The target is the PTS EIIA type-1 domain of the N-acetylglucosamine-specific EIICBA component from Klebsiella pneumoniae: DEAFASKAVGDGIAVKPTDNIVVAPAAGTVVKIFNTNHAFCLETNNGAEIVVHMGIDTVALEGKGFKRLVEEGTDVKAGEPILEMDLDFLNANARSMISPVVCSN

The starting design is a 70-residue minibinder: QPSKEEKLLETMSEEDRLIFADAVTFSARNKRTARSYARRLKEKGYDVSALEEIVEKGDISVLFRIIKNV

The site combines the target's nonpolar F34, V51, I56, V59, P100 and V102 with polar residues such as N35, E49, H53 and D57. The binder meets it mainly through helix 2 (contacts from E14 to R29) and helix 5 (I60 to I67). All structures and binding effects here are computed, and none is measured in a laboratory. Each design is compared with its parent, the best design up to that point, and mutations are always in the binder.

Put simply, L18→E is predicted to leave binding about as it was. In helix 2, L18 rests against target F34 and V59. The glutamate variant has no reliable pose, so contacts cannot explain why a charge is tolerated here. The parent stays.

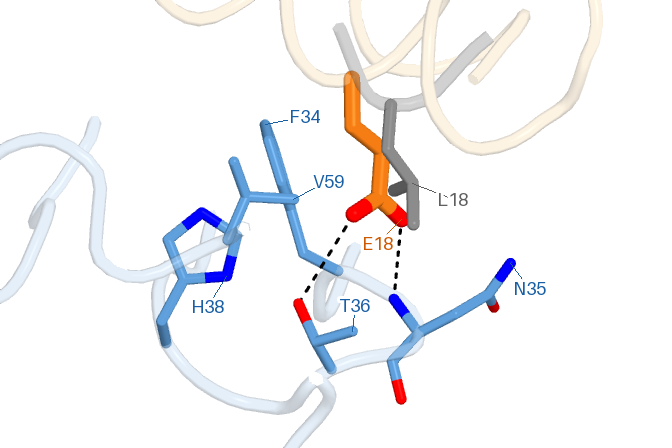
L18→E, with the old side chain in gray, the new one in orange, and target F34, N35, T36 and V59 in blue. Throughout, dashed lines are the polar contacts of just the one model drawn; a bond that most other predictions lack is treated as absent in the text.

Here's the takeaway for V70→Y: predicted binding deteriorates. The terminal V70 touches target F34 and hydrogen-bonds through its backbone to target K32. Tyrosine may be too bulky there, though the new pose is too uncertain to tell. V70 stays.

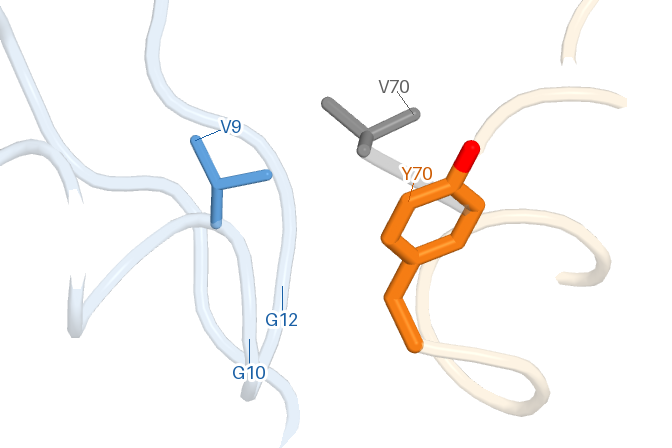
V70→Y, with the old binder laid onto the new pose, near target V9, G10 and G12.

The T25→I variant's engagement with the target is expected to intensify. In helix 2, T25 touches only target H53, while isoleucine also reaches F34 and V51. Replacing a hydroxyl with more hydrocarbon probably suits this nonpolar patch. Although binder F64 loses contact with target V51, this design becomes the parent.

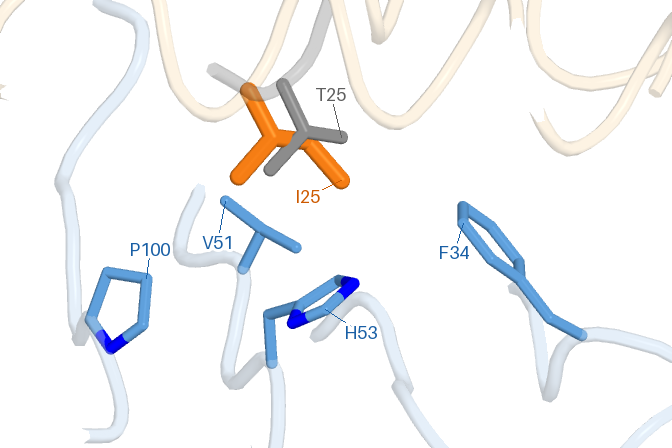
T25→I beside target F34, V51, H53 and P100.

The computed outcome of F64→H is a slightly less stable complex. In helix 5, F64 lies against target C41, E49, I50 and S104. Histidine hydrogen-bonds to E49 and reaches N105 but gives up C41 and I50, while binder I25 shifts from target V51 to P100. The new bond may not repay the lost packing, and the mutation is dropped.

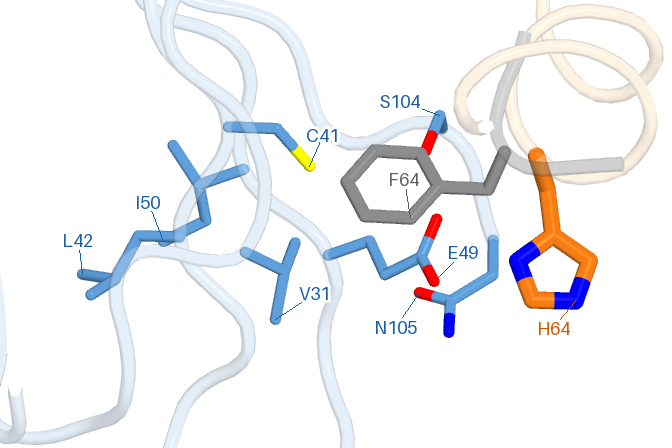
F64→H among target C41, E49, I50, S104 and N105.

Put simply, R29→I + R32→E + F64→R is predicted to stick much as the parent does. Position 29 trades target G12 and I13 for the nonpolar V9, P100 and V102. R64 forms a salt bridge with target E49 but sheds much of the ring's packing, and binder position 32 has no steady contact either way. Gains and losses may cancel, and none of these mutations is kept.

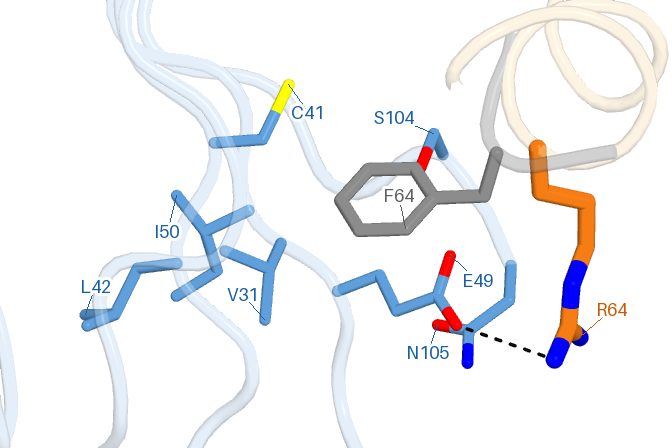
F64→R near target C41, E49, S104 and N105.

The takeaway for N30→I is that modelled binding deteriorates sharply. N30 sits in a binder loop without any lasting target contact, and the variant cannot be placed with confidence, so contacts do not explain the loss. Asparagine may support a turn that branched isoleucine cannot. N30 stays.

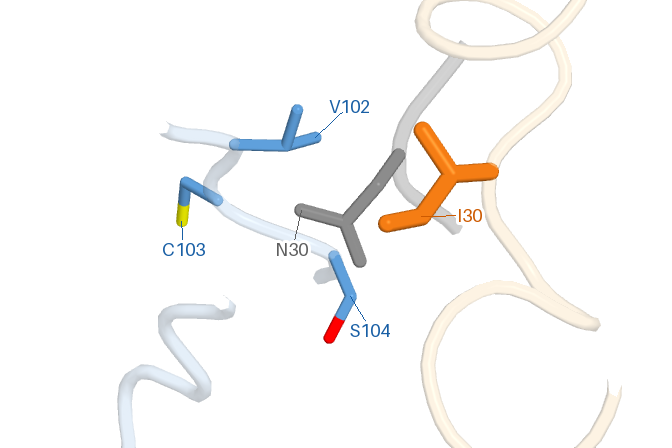
N30→I, with the old binder overlaid on the new pose, near target V102, C103 and S104.

With E15→L + L18→E + F64→K, predicted engagement intensifies. In helix 2, E15 sits near the like charge of target E62, whereas leucine leans on it without repulsion. E18 leaves target V59, keeps F34, and hydrogen-bonds to T36 and the backbone of N35 and T36. K64 exchanges broad packing for a salt bridge with target E49, and binder D22 gains a hydrogen bond to target H38. Better charge matching is a plausible cause, but no single mutation can take the credit, and L18→E alone is neutral. All three carry forward.

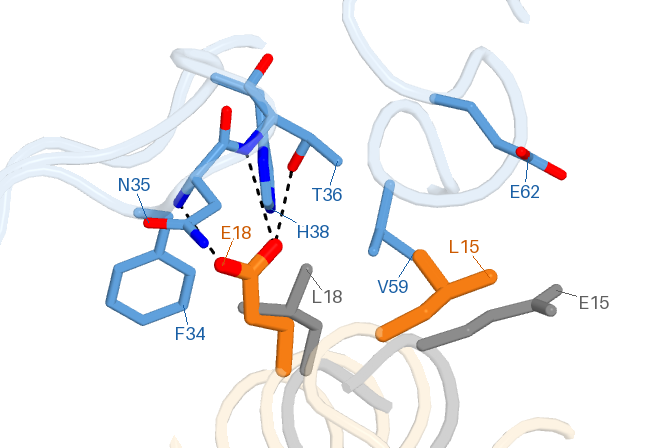
L18→E and E15→L beside target F34, N35, T36, V59 and E62.

The modelled outcome of R29→L is a slightly more stable complex. At the end of helix 2, this parent's arginine touches only target G12. Leucine settles against target P100 and V102, which probably suit a nonpolar partner. L29 joins the parent.

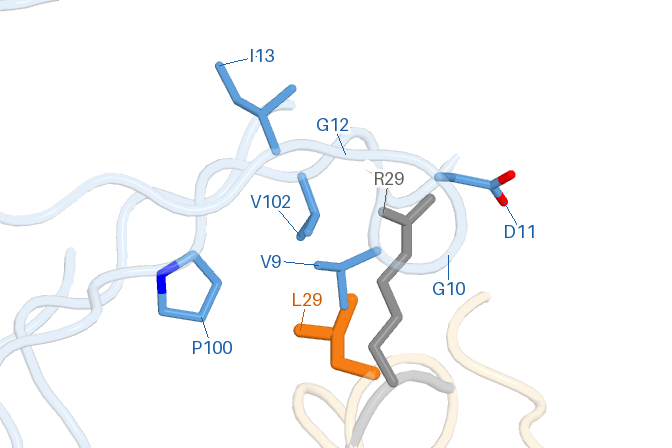
R29→L near target V9, G12, P100 and V102.

In short, L15→A + F26→Q + L63→H is predicted to make the binder stick far less tightly. In the parent, L15 meets target E62, F26 in helix 2 nestles against target H53, I56 and P100, and L63 in helix 5 grazes target V51 and S104. Each mutation removes nonpolar surface, but without a trustworthy pose the loss cannot be traced. The design is dropped.

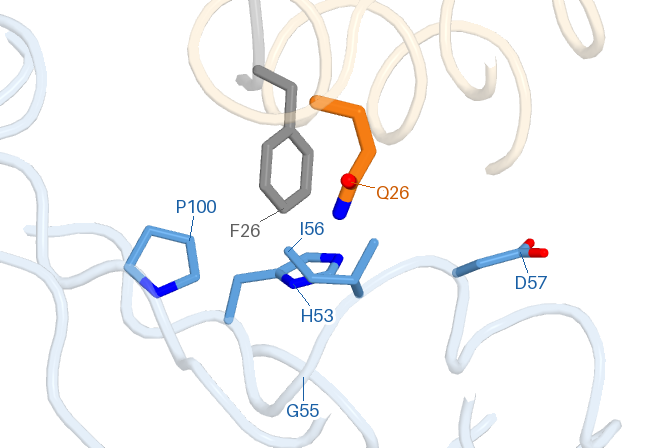
F26→Q beside target H53, I56, D57 and P100.

Here's the takeaway for E18→L + F26→S + A28→R: computed binding deteriorates greatly. Leucine cannot make E18's side-chain hydrogen bonds, serine lacks F26's ring, and arginine adds bulk where A28 has no steady contact. The new pose is uncertain. Since leucine serves at 18 in earlier parents, suspicion falls on the other two mutations. The parent stays.

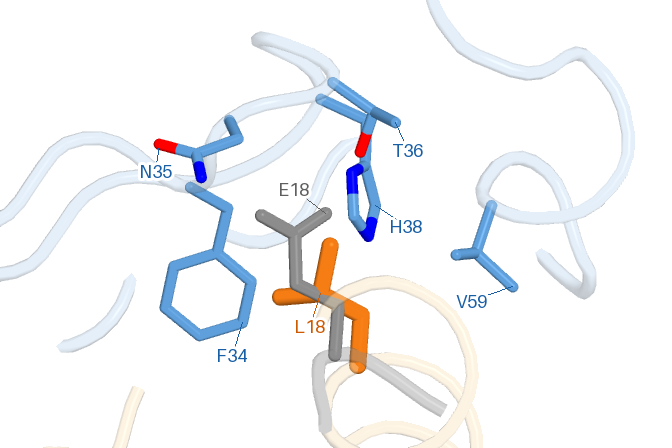
E18→L near target F34, N35, T36 and V59.

The L15→Y + E18→T + Y37→V variant's engagement is expected to remain steady. Y15 keeps target E62 and hydrogen-bonds to the backbone of V59, while T18 keeps target F34 and hydrogen-bonds to N35. In helix 3, V37 loses tyrosine's bond to the backbone of target D57 and only brushes that residue. These changes may offset one another, and none is kept.

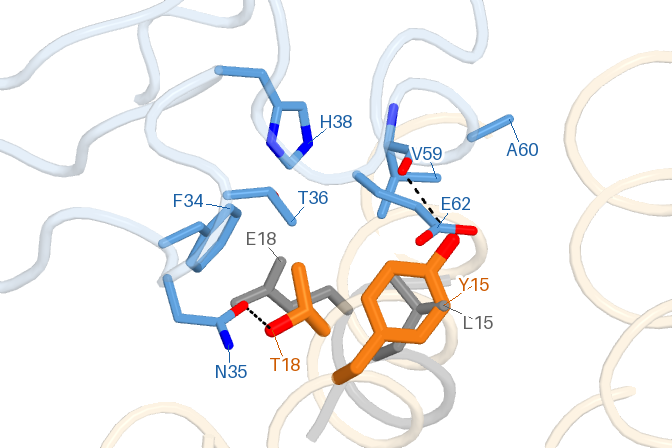
E18→T and L15→Y among target F34, N35, T36, V59 and E62.

The predicted outcome of D22→T + A28→H + V70→Y is a much less stable complex. In helix 2, D22 hydrogen-bonds to target H38 and H53, a pairing threonine is unlikely to reproduce. However, V70→Y is unfavorable alone, H28 enlarges a residue with no steady contact, and no dependable pose emerges, so the blame cannot be divided. The design is dropped.

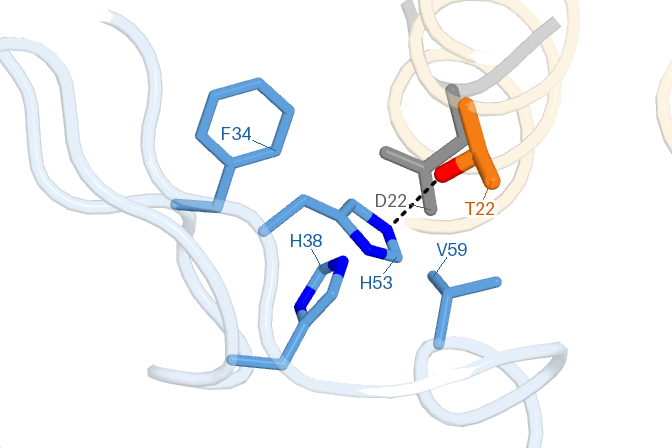
D22→T beside target F34, H38, H53 and V59.

Put simply, L15→W is expected to make the binder stick far less tightly. Tryptophan leaves target E62 for N35 and T36. Tyrosine, tolerated alongside other mutations, keeps E62, so the larger double ring may fit poorly. The contacts do not fully explain so large a loss. L15 stays.

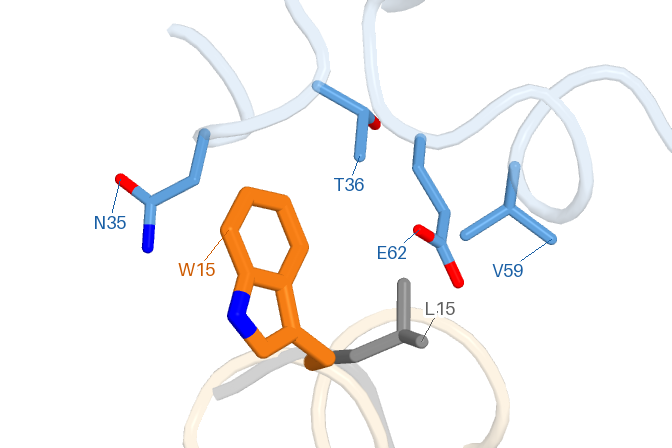
L15→W near target N35, T36, V59 and E62.

The takeaway for L29→V + S36→E + S61→R is that predicted binding improves. V29 keeps target P100 but releases V102. In helix 3, E36 turns a faint contact with target R95 into a salt bridge, though it also nears the like charge of target D57. Position 61 in helix 5 only skims the target before and after. The salt bridge may drive the gain, but no design isolates it. All three enter the parent.

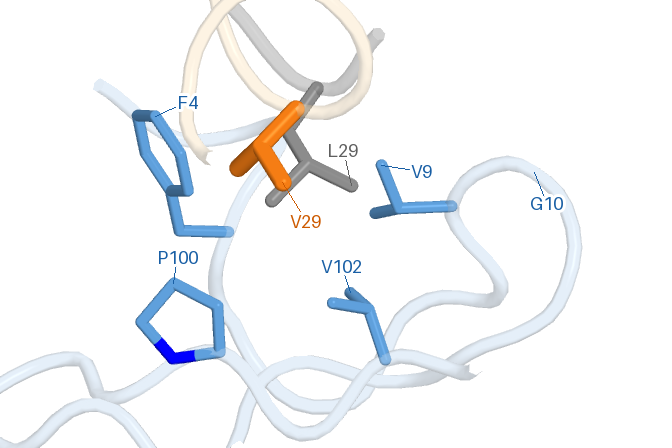
L29→V beside target V9, P100 and V102.

The E14→N variant's modelled engagement remains steady. In helix 2, E14 hydrogen-bonds to target N35, which the shorter asparagine scarcely reaches. That bond seems dispensable, or is offset by a new contact between binder I25 and target F34. The parent keeps E14.

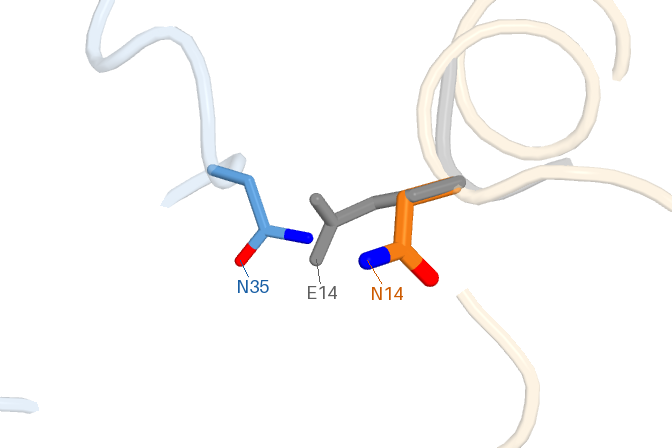
E14→N next to target N35.

The computed outcome of I60→S + L63→F + I67→L is a strongly destabilized complex. All three lie in helix 5. Serine loses I60's hold on target V102 and S104, and L67 keeps target F34 but loses K32 and C41. F63 presses more firmly on target V51 and S104, apparently without making up for the rest. The parent stays.

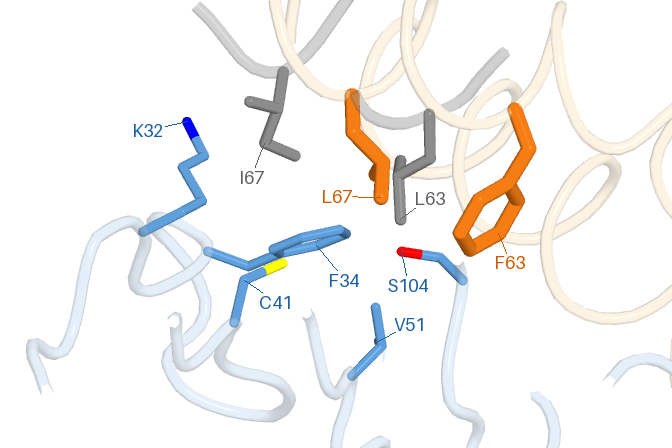
I67→L and L63→F among target K32, F34, C41, V51 and S104.

In short, F26→A is predicted to make the binder stick far less tightly. The ring covers target H53, I56 and P100, while alanine holds no steady contact. Binder L15 and E18 lose contacts too. This single mutation points to F26 as an anchor, consistent with the large losses in the designs carrying Q26 or S26. F26 stays.

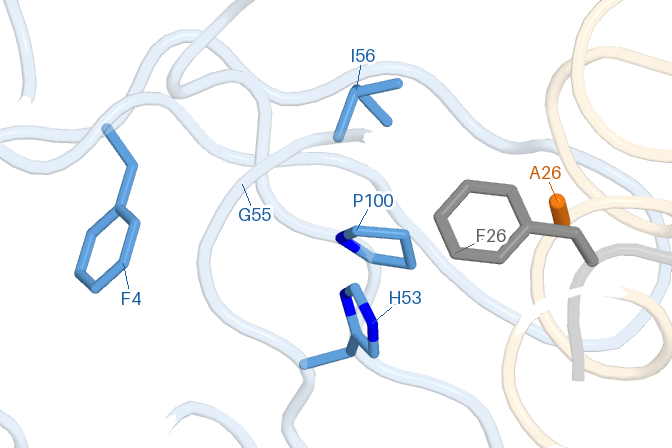
F26→A beside target H53, G55, I56 and P100.

The best design overall carries E15→L + L18→E + T25→I + R29→V + S36→E + S61→R + F64→K. It is predicted to bind far better than the start, with moderate confidence in the modelled interface. Its sequence is: QPSKEEKLLETMSELDREIFADAVIFSAVNKRTAREYARRLKEKGYDVSALEEIVEKGDIRVLKRIIKNV

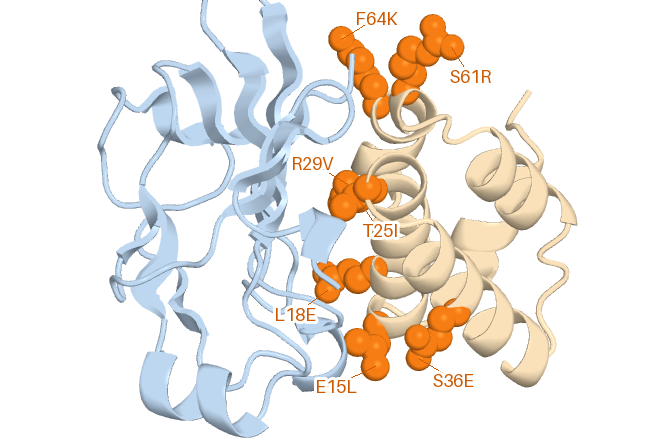
The whole final complex, with the target pale blue, the binder pale orange, and side chains that differ from the start as orange spheres.

The predictions favor a nonpolar center on binder helix 2: phenylalanine at 26 against target H53, I56 and P100, isoleucine at 25 by target V51, and, more modestly, leucine or valine at 29 on target P100. Binder D22, bonded to target H38 and H53, and the isoleucines at 60 and 67 also look worth keeping, though they are changed only in combinations.

Around that center, the favored designs match charges, with lysine at 64 facing target E49, glutamate at 36 facing target R95, and uncharged leucine at 15 beside target E62. These too come from combined mutations. Binder positions 14 and 18 are more forgiving. The predictions argue against small or polar replacements for F26, tryptophan at 15, tyrosine at 70, and isoleucine in place of the loop's N30.